Design review of a helical minibinder against a phasin domain

The binder covered a mostly helical surface on a phasin domain-containing protein from Nitrobacteraceae, where exposed aromatic and aliphatic side chains lay among serines, threonines and lysines. The starting design, 82 residues long, met it with two helices and the loop between them. All structures and binding outcomes here were computed, and none was measured.

Target sequence: MDRGTINMTDLSSIQQHLTAITTAQTDFAKSSFEASKAYFEKLATVKSSDKFTELTTEFAKSSQETFFAEATKIGELYRTFAQEAFKPITSSFLPK

Starting binder sequence: EDFLKEYAELLKKLLKLILKFLKADPKGDPEADKYLELWIFRVLFIADFAINIADDDDTKEILREVADLAIEIIEEIRRRRN

The two are predicted to dock like this:
Amino acid sequence: MDRGTINMTDLSSIQQHLTAITTAQTDFAKSSFEASKAYFEKLATVKSSDKFTELTTEFAKSSQETFFAEATKIGELYRTFAQEAFKPITSSFLPK
Amino acid sequence: EDFLKEYAELLKKLLKLILKFLKADPKGDPEADKYLELWIFRVLFIADFAINIADDDDTKEILREVADLAIEIIEEIRRRRN
């Protein structure tokens, strides 16, 4: 039981980290879609170059801030995944 | 896959509208253009990645159109810079 639990724990931990990465990427994609949709809907009503510039600056600036926040979060998840996936087990019995 | 196709269609419409505004005002604003270009590069990288993982040919075609529009926008921004 303990040996099977250790094996399942290792596999479960790897799957847990992969799920966290996928969830973060999916959440980011959904958030980005909603922001883009809101920007498109506002932009569709614009008739002047000044308003276009204003809306575009607001959207693009906010999108960059969100991107950096998500890139940092996803980068940390990948770092944690690598640390977990390549623990001492990788030196002798690397699962594929 | 329905979400990816819906997103691709939105981006296609959005990029067409952006390009229309850029061509109508060739001088533009350097700060807005800078932030827009950064966003467009992210769109281009995401579209390229999505083409590789999409299973649906219609979705792939829409994403290729998005990539083409993104390139046109980058070219227009860089032309305005000169």
């Amino acid at each position: 039981m303990d040996r099977g639990t250790i094996n399942m724990t290792d596999l479960s931990s790897i799957q847990q980290h992969l799920t966290a990465i996928t969830t973060a990427q999916t959440d980011f994609a959904k958030s980005s879609f909603e922001a883009s949709k809101a920007y498109f809907e506002k932009l569709a009503t614009v008739k002047s170059s000044d308003k276009f510039t204003e809306l575009t600056t607001e959207f693009a600036k906010s999108s960059q801030e969100t991107f950096f926040a998500e890139a940092t979060k996803i980068g940390e998840l990948y770092r944690t995944f690598a640390q977990e996936a390549f623990k001492p087990i990788t030196s002798s019995f690397l699962p594929k | 896959e329905d979400f990816l196709k819906e997103y691709a269609e939105l981006l296609k419409k959005l990029l067409k509208l952006i390009l229309k505004f850029l061509k109508a005002d060739p001088k533009g604003d350097p700060e807005a253009d800078k932030y827009l270009e950064l966003w467009i590069f992210r769109v281009l990288f995401i579209a390229d990645f999505a083409i590789n993982i999409a299973d649906d040919d219609d979705t792939k075609e829409i994403l290729r159109e998005v990539a083409d529009l993104a390139i046109e926008i980058i070219e227009e921004i860089r032309r305005r810079r000169n």

Every edit was made in the binder. Each mutant was built from and compared with the working design, the best one up to that point.

1. The edits were phenylalanine 3 to leucine, leucine 10 to isoleucine and tyrosine 35 to phenylalanine. On the binder's first helix, Phe3 had covered target Ala29, Lys30 and Phe33, and Leu10 target Phe33, Ser36, Lys37 and Phe40. On its second, Tyr35 had met target Ala60, Lys61 and Gln64. Predicted binding was judged worse. Binder Phe35 kept its partners, but Leu3 lost steady contact and Ile10 lost target Ser36 and Phe40, suggesting that thinner first-helix packing was responsible.

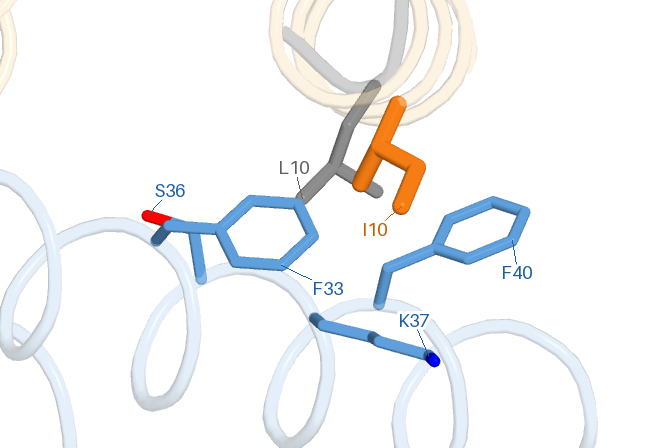
Leucine 10 to isoleucine, with the old side chain gray, the new one orange, and target Phe33, Ser36, Lys37 and Phe40 blue. Throughout, dashed lines are the polar contacts of just the one model drawn; the description keeps to bonds found in a majority of the models.

2. Lysine 13 went to glutamate, glutamate 31 to lysine and arginine 42 to alanine. Binder Lys13 had rested on target Phe40, Glu31 had grazed target Thr57 and Lys61, and Arg42 had hydrogen-bonded to target Ser63 while lying against Phe67. Modelled association seemed to deteriorate. Binder Glu13 still reached target Phe40, whereas the other two positions lost contact. Removing the long arginine was a plausible cause.

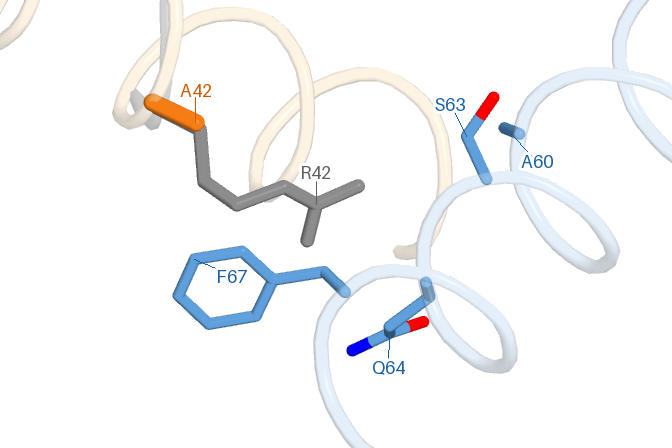
Arginine 42 to alanine, near target Ser63, Gln64 and Phe67.

3. This mutant changed aspartate 29, in the loop, to arginine and tyrosine 35 to leucine. The aspartate had touched target Thr53, and the tyrosine target Ala60, Lys61 and Gln64. The pair was predicted to boost affinity and became part of the working design. Binder Arg29 added a hydrogen bond to target Ser49 and a salt bridge to target Asp50, while Leu35 kept only target Lys61. Replacing a like charge with an opposite one may have helped, though neither edit was tested alone.

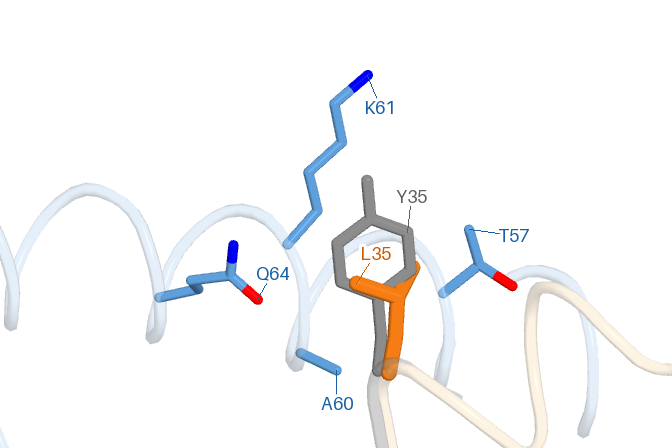
Tyrosine 35 to leucine, beside target Ala60, Lys61 and Gln64.

4. The edits were leucine 10 to aspartate, aspartate 25 to isoleucine and leucine 36 to alanine. These residues had contacted the target's Phe33-to-Phe40 stretch, Ser49 (by a hydrogen bond) and Thr56, respectively. Predicted binding was greatly diminished, and the binder could not be placed reliably. A charge between aromatic rings, a lost hydrogen bond and reduced packing could each have contributed.

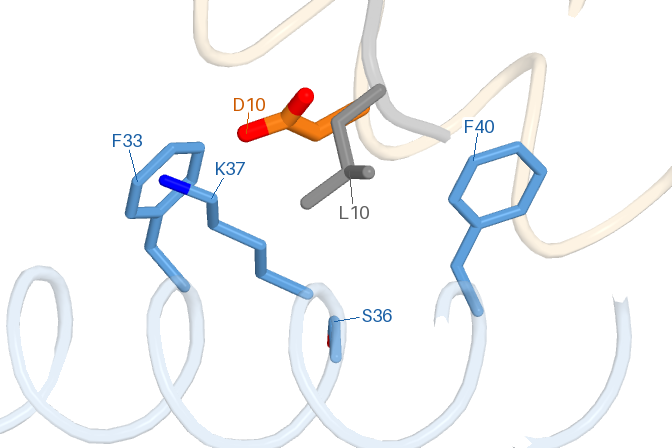
Leucine 10 to aspartate, laid onto the earlier pose against target Phe33, Ser36, Lys37 and Phe40.

5. Aspartate 2 became serine, leucine 38 glycine and tryptophan 39 tyrosine. Binder Asp2 had no lasting target contact, Leu38 had brushed target Gln64, and Trp39 had lain on target Phe59 and hydrogen-bonded to Ser63. Computed binding came out better, and all three edits were carried forward. Binder Tyr39 kept target Phe59, Ser2 and Gly38 made no steady contact, and Arg42 gained packing against target Gln64. Hydrogen bonds to target Ser63 disappeared, so the contacts did not readily explain the gain.

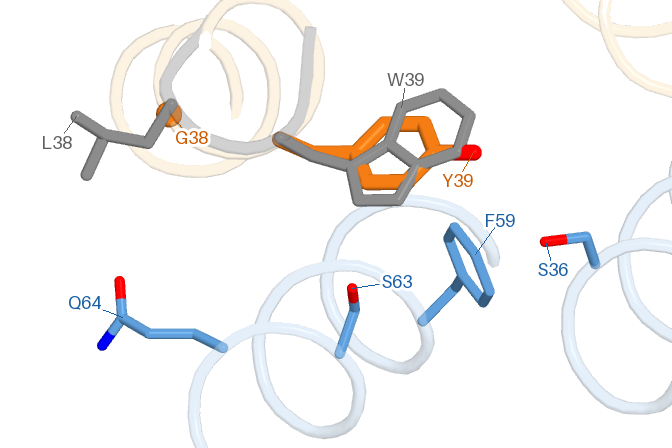
Tryptophan 39 to tyrosine and leucine 38 to glycine, near target Phe59, Ser63 and Gln64.

6. The edits were leucine 10 to phenylalanine, phenylalanine 21 to leucine and leucine 35 to tyrosine. The old residues had met the target's Phe33-to-Phe40 stretch, Val46 and Phe52, and Lys61, respectively. Association appeared to weaken in the prediction. Binder Phe10 kept the same partners, Leu21 traded target Val46 for Leu43, and Tyr35 added target Gln64. Binder Ile18 lost target Phe52 and Arg29 its bond to target Ser49, hinting at a poorer fit near the loop.

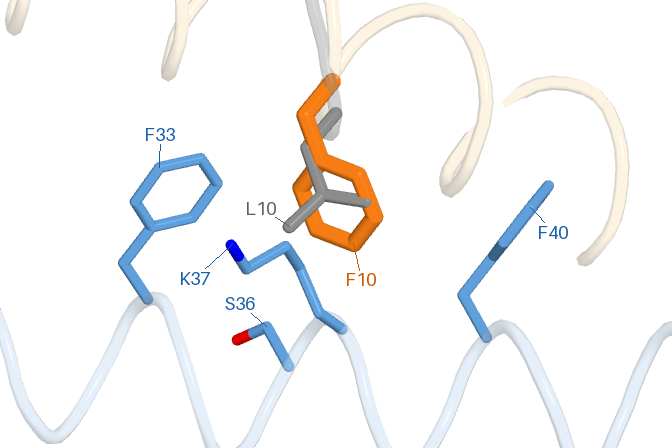
Leucine 10 to phenylalanine, against target Phe33, Ser36, Lys37 and Phe40.

7. Lysine 13 went to arginine, leucine 22 to phenylalanine and tyrosine 39 to tryptophan, at positions touching target Phe40, Phe52 and Phe59, respectively. These edits were not expected to alter affinity appreciably, and the working design stayed. Each new side chain kept its partner, probably because it offered similar chemistry. The result also cast doubt on tyrosine as the sole source of mutant 5's gain.

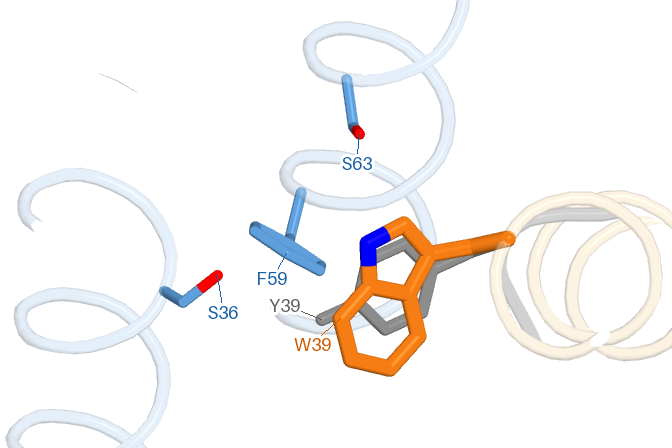
Tyrosine 39 to tryptophan, near target Ser36, Phe59 and Ser63.

8. This mutant combined tyrosine 7 to phenylalanine with tyrosine 39 to glutamate. The first had lain against target Ser32 and Phe33, the second against target Phe59. Predicted binding was diminished. Both positions kept those partners, and binder Glu39 and Arg42 hydrogen-bonded to target Ser63. A carboxylate was probably a poor substitute for a ring beside target Phe59, although the hydroxyl lost at binder position 7 may also have mattered.

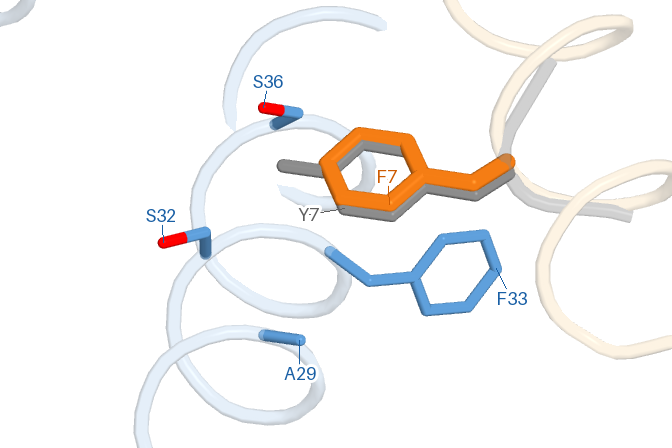
Tyrosine 7 to phenylalanine, beside target Ser32 and Phe33.

9. The edits were glutamate 6 to asparagine, leucine 17 to serine and leucine 36 to glutamate. Binder Glu6 had touched target Phe33, Leu17 target Phe40, Leu43 and Ala44, and Leu36 target Thr56. Computed binding was judged far worse, with no dependable placement of the binder. Making both leucines polar likely removed nonpolar packing from both helices.

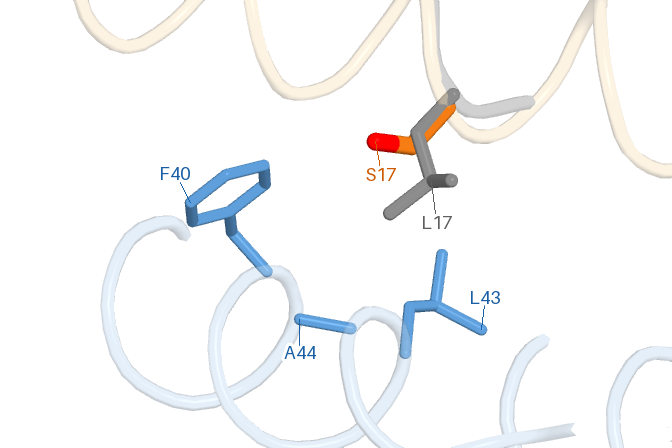
Leucine 17 to serine, laid onto the earlier pose beside target Phe40, Leu43 and Ala44.

10. Lysine 13 became arginine, phenylalanine 21 leucine and tyrosine 39 lysine. They had contacted target Phe40, Val46 and Phe52, and Phe59, respectively. Modelled association deteriorated sharply, leaving the binder's position uncertain. Since binder Arg13 had been tolerated in mutant 7, the loss of both aromatic rings was the likelier cause.

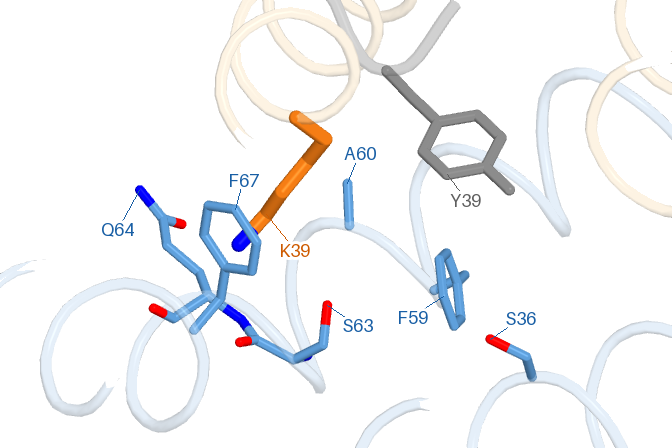
Tyrosine 39 to lysine, with target Phe59, Ala60 and Ser63.

11. The edits were tyrosine 7 to leucine, tyrosine 39 to phenylalanine and arginine 42 to asparagine. Their target partners had been Ser32 and Phe33, Phe59, and Gln64 and Phe67, respectively. Incorporating them was predicted to reduce affinity greatly. Binder Phe39 kept its partner, but Leu7 lost target Ser32 and Asn42 lost target Gln64. Shorter side chains at both ends of the site may have loosened the fit, despite new contacts from binder Phe45 and Phe49.

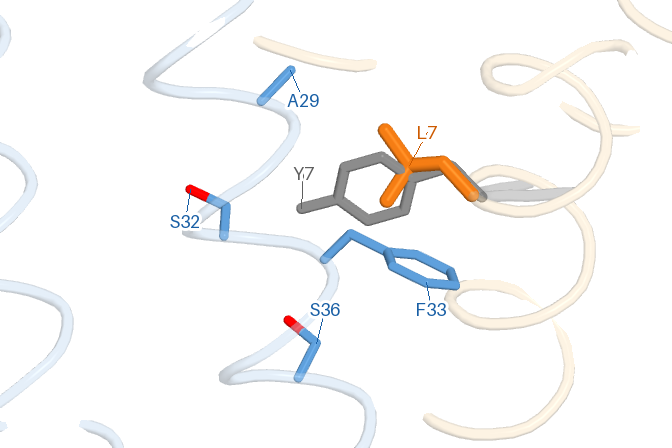
Tyrosine 7 to leucine, near target Ser32 and Phe33.

12. Leucine 36, which had met target Thr56, went to phenylalanine, and tyrosine 39, on target Phe59, went to leucine. Predicted binding declined. Yet binder Phe36 spread across target Phe52, Thr53, Thr56 and Thr57, and Leu39 added target Ala60. Broader contact did not explain this outcome, and crowding at position 36 or the missing ring at 39 remained possibilities.

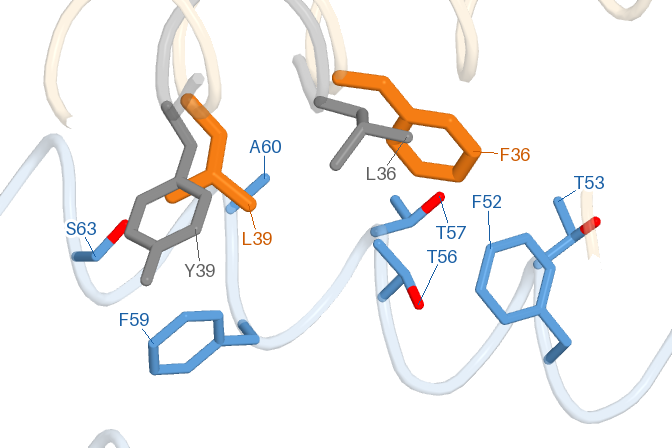
Leucine 36 to phenylalanine and tyrosine 39 to leucine, against target Phe52, Thr56, Phe59 and Ala60.

13. This mutant changed isoleucine 46 to glutamate and aspartate 48 to leucine, second-helix residues with no persistent target contact. Computed binding was judged about equivalent, and the edits were not kept. Binder Glu46 only skimmed target Phe67 and Leu48 stayed clear, so both probably lay outside the main interface.

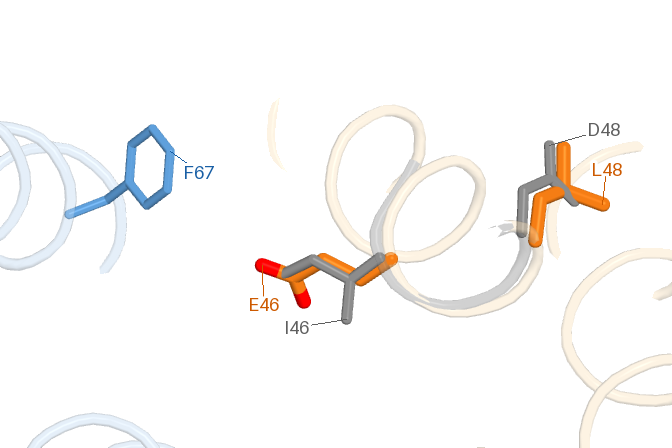
Isoleucine 46 to glutamate and aspartate 48 to leucine, with target Phe67.

14. The edits were phenylalanine 21 to asparagine, alanine 32 to aspartate and arginine 42 to phenylalanine. Binder Phe21 had covered target Val46 and Phe52, Ala32 had lightly met target Thr53 and Thr57, and Arg42 had lain along target Gln64 and Phe67. Predicted association worsened severely, and no credible complex emerged. A polar amide probably suited the greasy patch around target Phe52 poorly, though the other edits could have shared the blame.

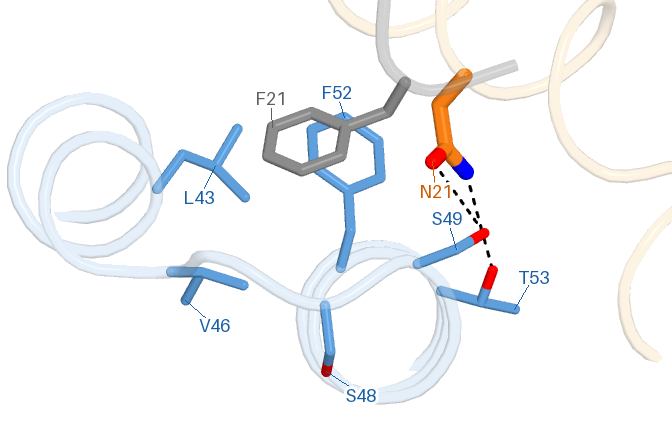
Phenylalanine 21 to asparagine, near target Leu43, Val46 and Phe52.

15. Arginine 29 returned to aspartate and leucine 35 to tyrosine. The arginine had bonded to target Ser49, Asp50 and Thr53, and the leucine had touched target Lys61. Expected affinity was essentially unaltered, and the working design stood. Binder Asp29 kept only packing against target Thr53, and Tyr35 met target Lys61. Undoing mutant 3 thus cost little here, suggesting that the salt bridge was dispensable in this background.

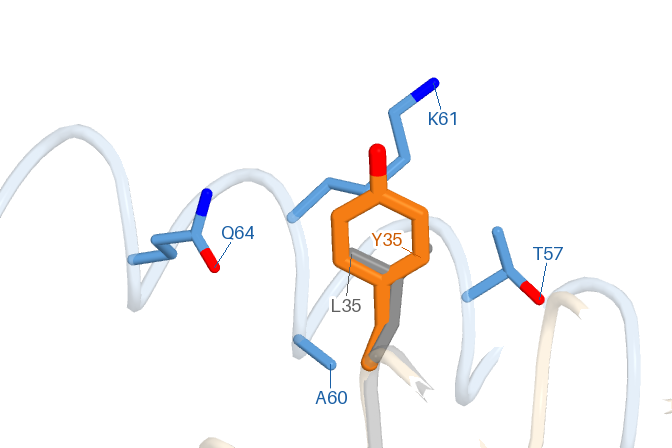
Leucine 35 to tyrosine, among target Thr57, Ala60, Lys61 and Gln64.

16. The edits were arginine 29 to histidine and arginine 42 to alanine. The first had engaged target Ser49, Asp50 and Thr53, the second target Gln64 and Phe67. Modelled binding was diminished. Binder His29 retained only target Thr53, and Ala42 lost contact. Because mutant 15 had tolerated losing the same loop bonds, and mutant 2 had also declined with this alanine, position 42 was the stronger suspect.

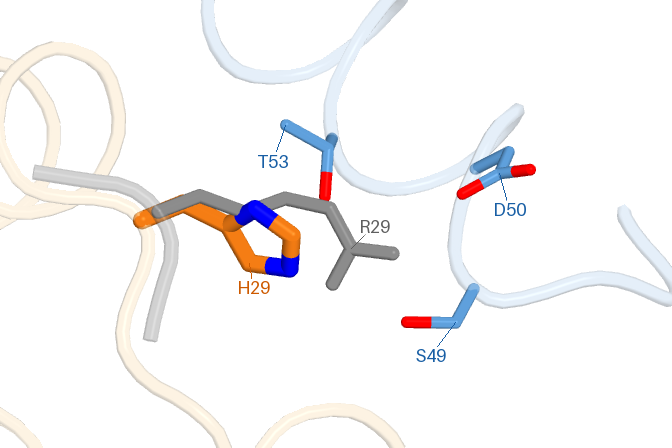
Arginine 29 to histidine, beside target Ser49, Asp50 and Thr53.

17. Arginine 29 went to aspartate, leucine 35 to tyrosine and aspartate 48 to asparagine. The arginine had held target Ser49, Asp50 and Thr53, the leucine target Lys61, and the aspartate nothing steadily. Predicted binding was judged about the same, so nothing was adopted. Binder Asp29 touched target Thr53, Tyr35 reached target Lys61 and Gln64, and Asn48 stayed clear. Set beside mutant 15, the position 48 edit appeared neutral.

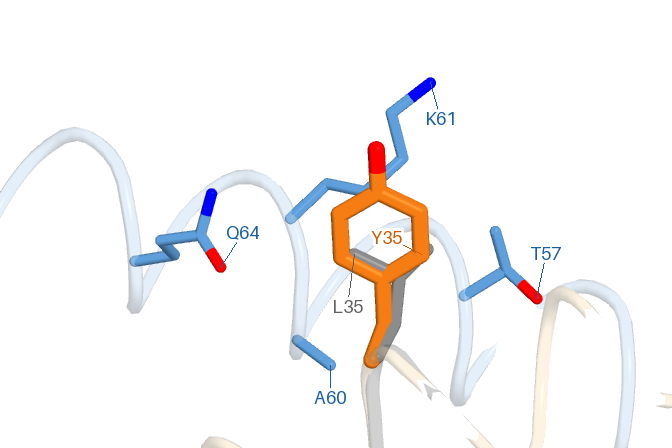
Leucine 35 to tyrosine, beside target Lys61 and Gln64.

The best design overall was mutant 5, with Ser2, Arg29, Leu35, Gly38 and Tyr39 in place of the starting residues. It was predicted to bind far better than the starting design, through a confidently modelled interface.

Final binder sequence: ESFLKEYAELLKKLLKLILKFLKADPKGRPEADKLLEGYIFRVLFIADFAINIADDDDTKEILREVADLAIEIIEEIRRRRN

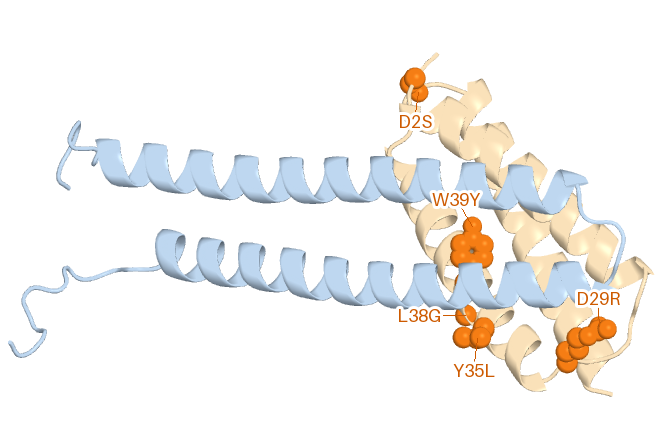
The whole final complex, with the target pale blue, the binder pale orange and side chains that differ from the start as orange spheres.

Edits were always made in groups, so preferences at single positions remained inferences. The predictions favored a continuous nonpolar face on the binder's first helix: Phe3 and Tyr7 around target Phe33, Leu10, Leu14 and Leu17 along target Phe40, and Ile18, Phe21 and Leu22 around target Phe52. In the loop, binder Asp25 hydrogen-bonded to target Ser49, while Arg29 with Leu35 helped once but later proved replaceable.

On the binder's second helix, the predictions favored leucine at 36 against target Thr56, tyrosine or tryptophan at 39 against target Phe59, and arginine at 42 along target Gln64 and Phe67. Binder positions 46 and 48 tolerated the changes tried. The predictions argued against polar or charged residues at binder positions 10, 17, 21, 36 and 39, against shrinking 3, 7, 21 or 42, and against taking extra contacts alone as a sign of a better design.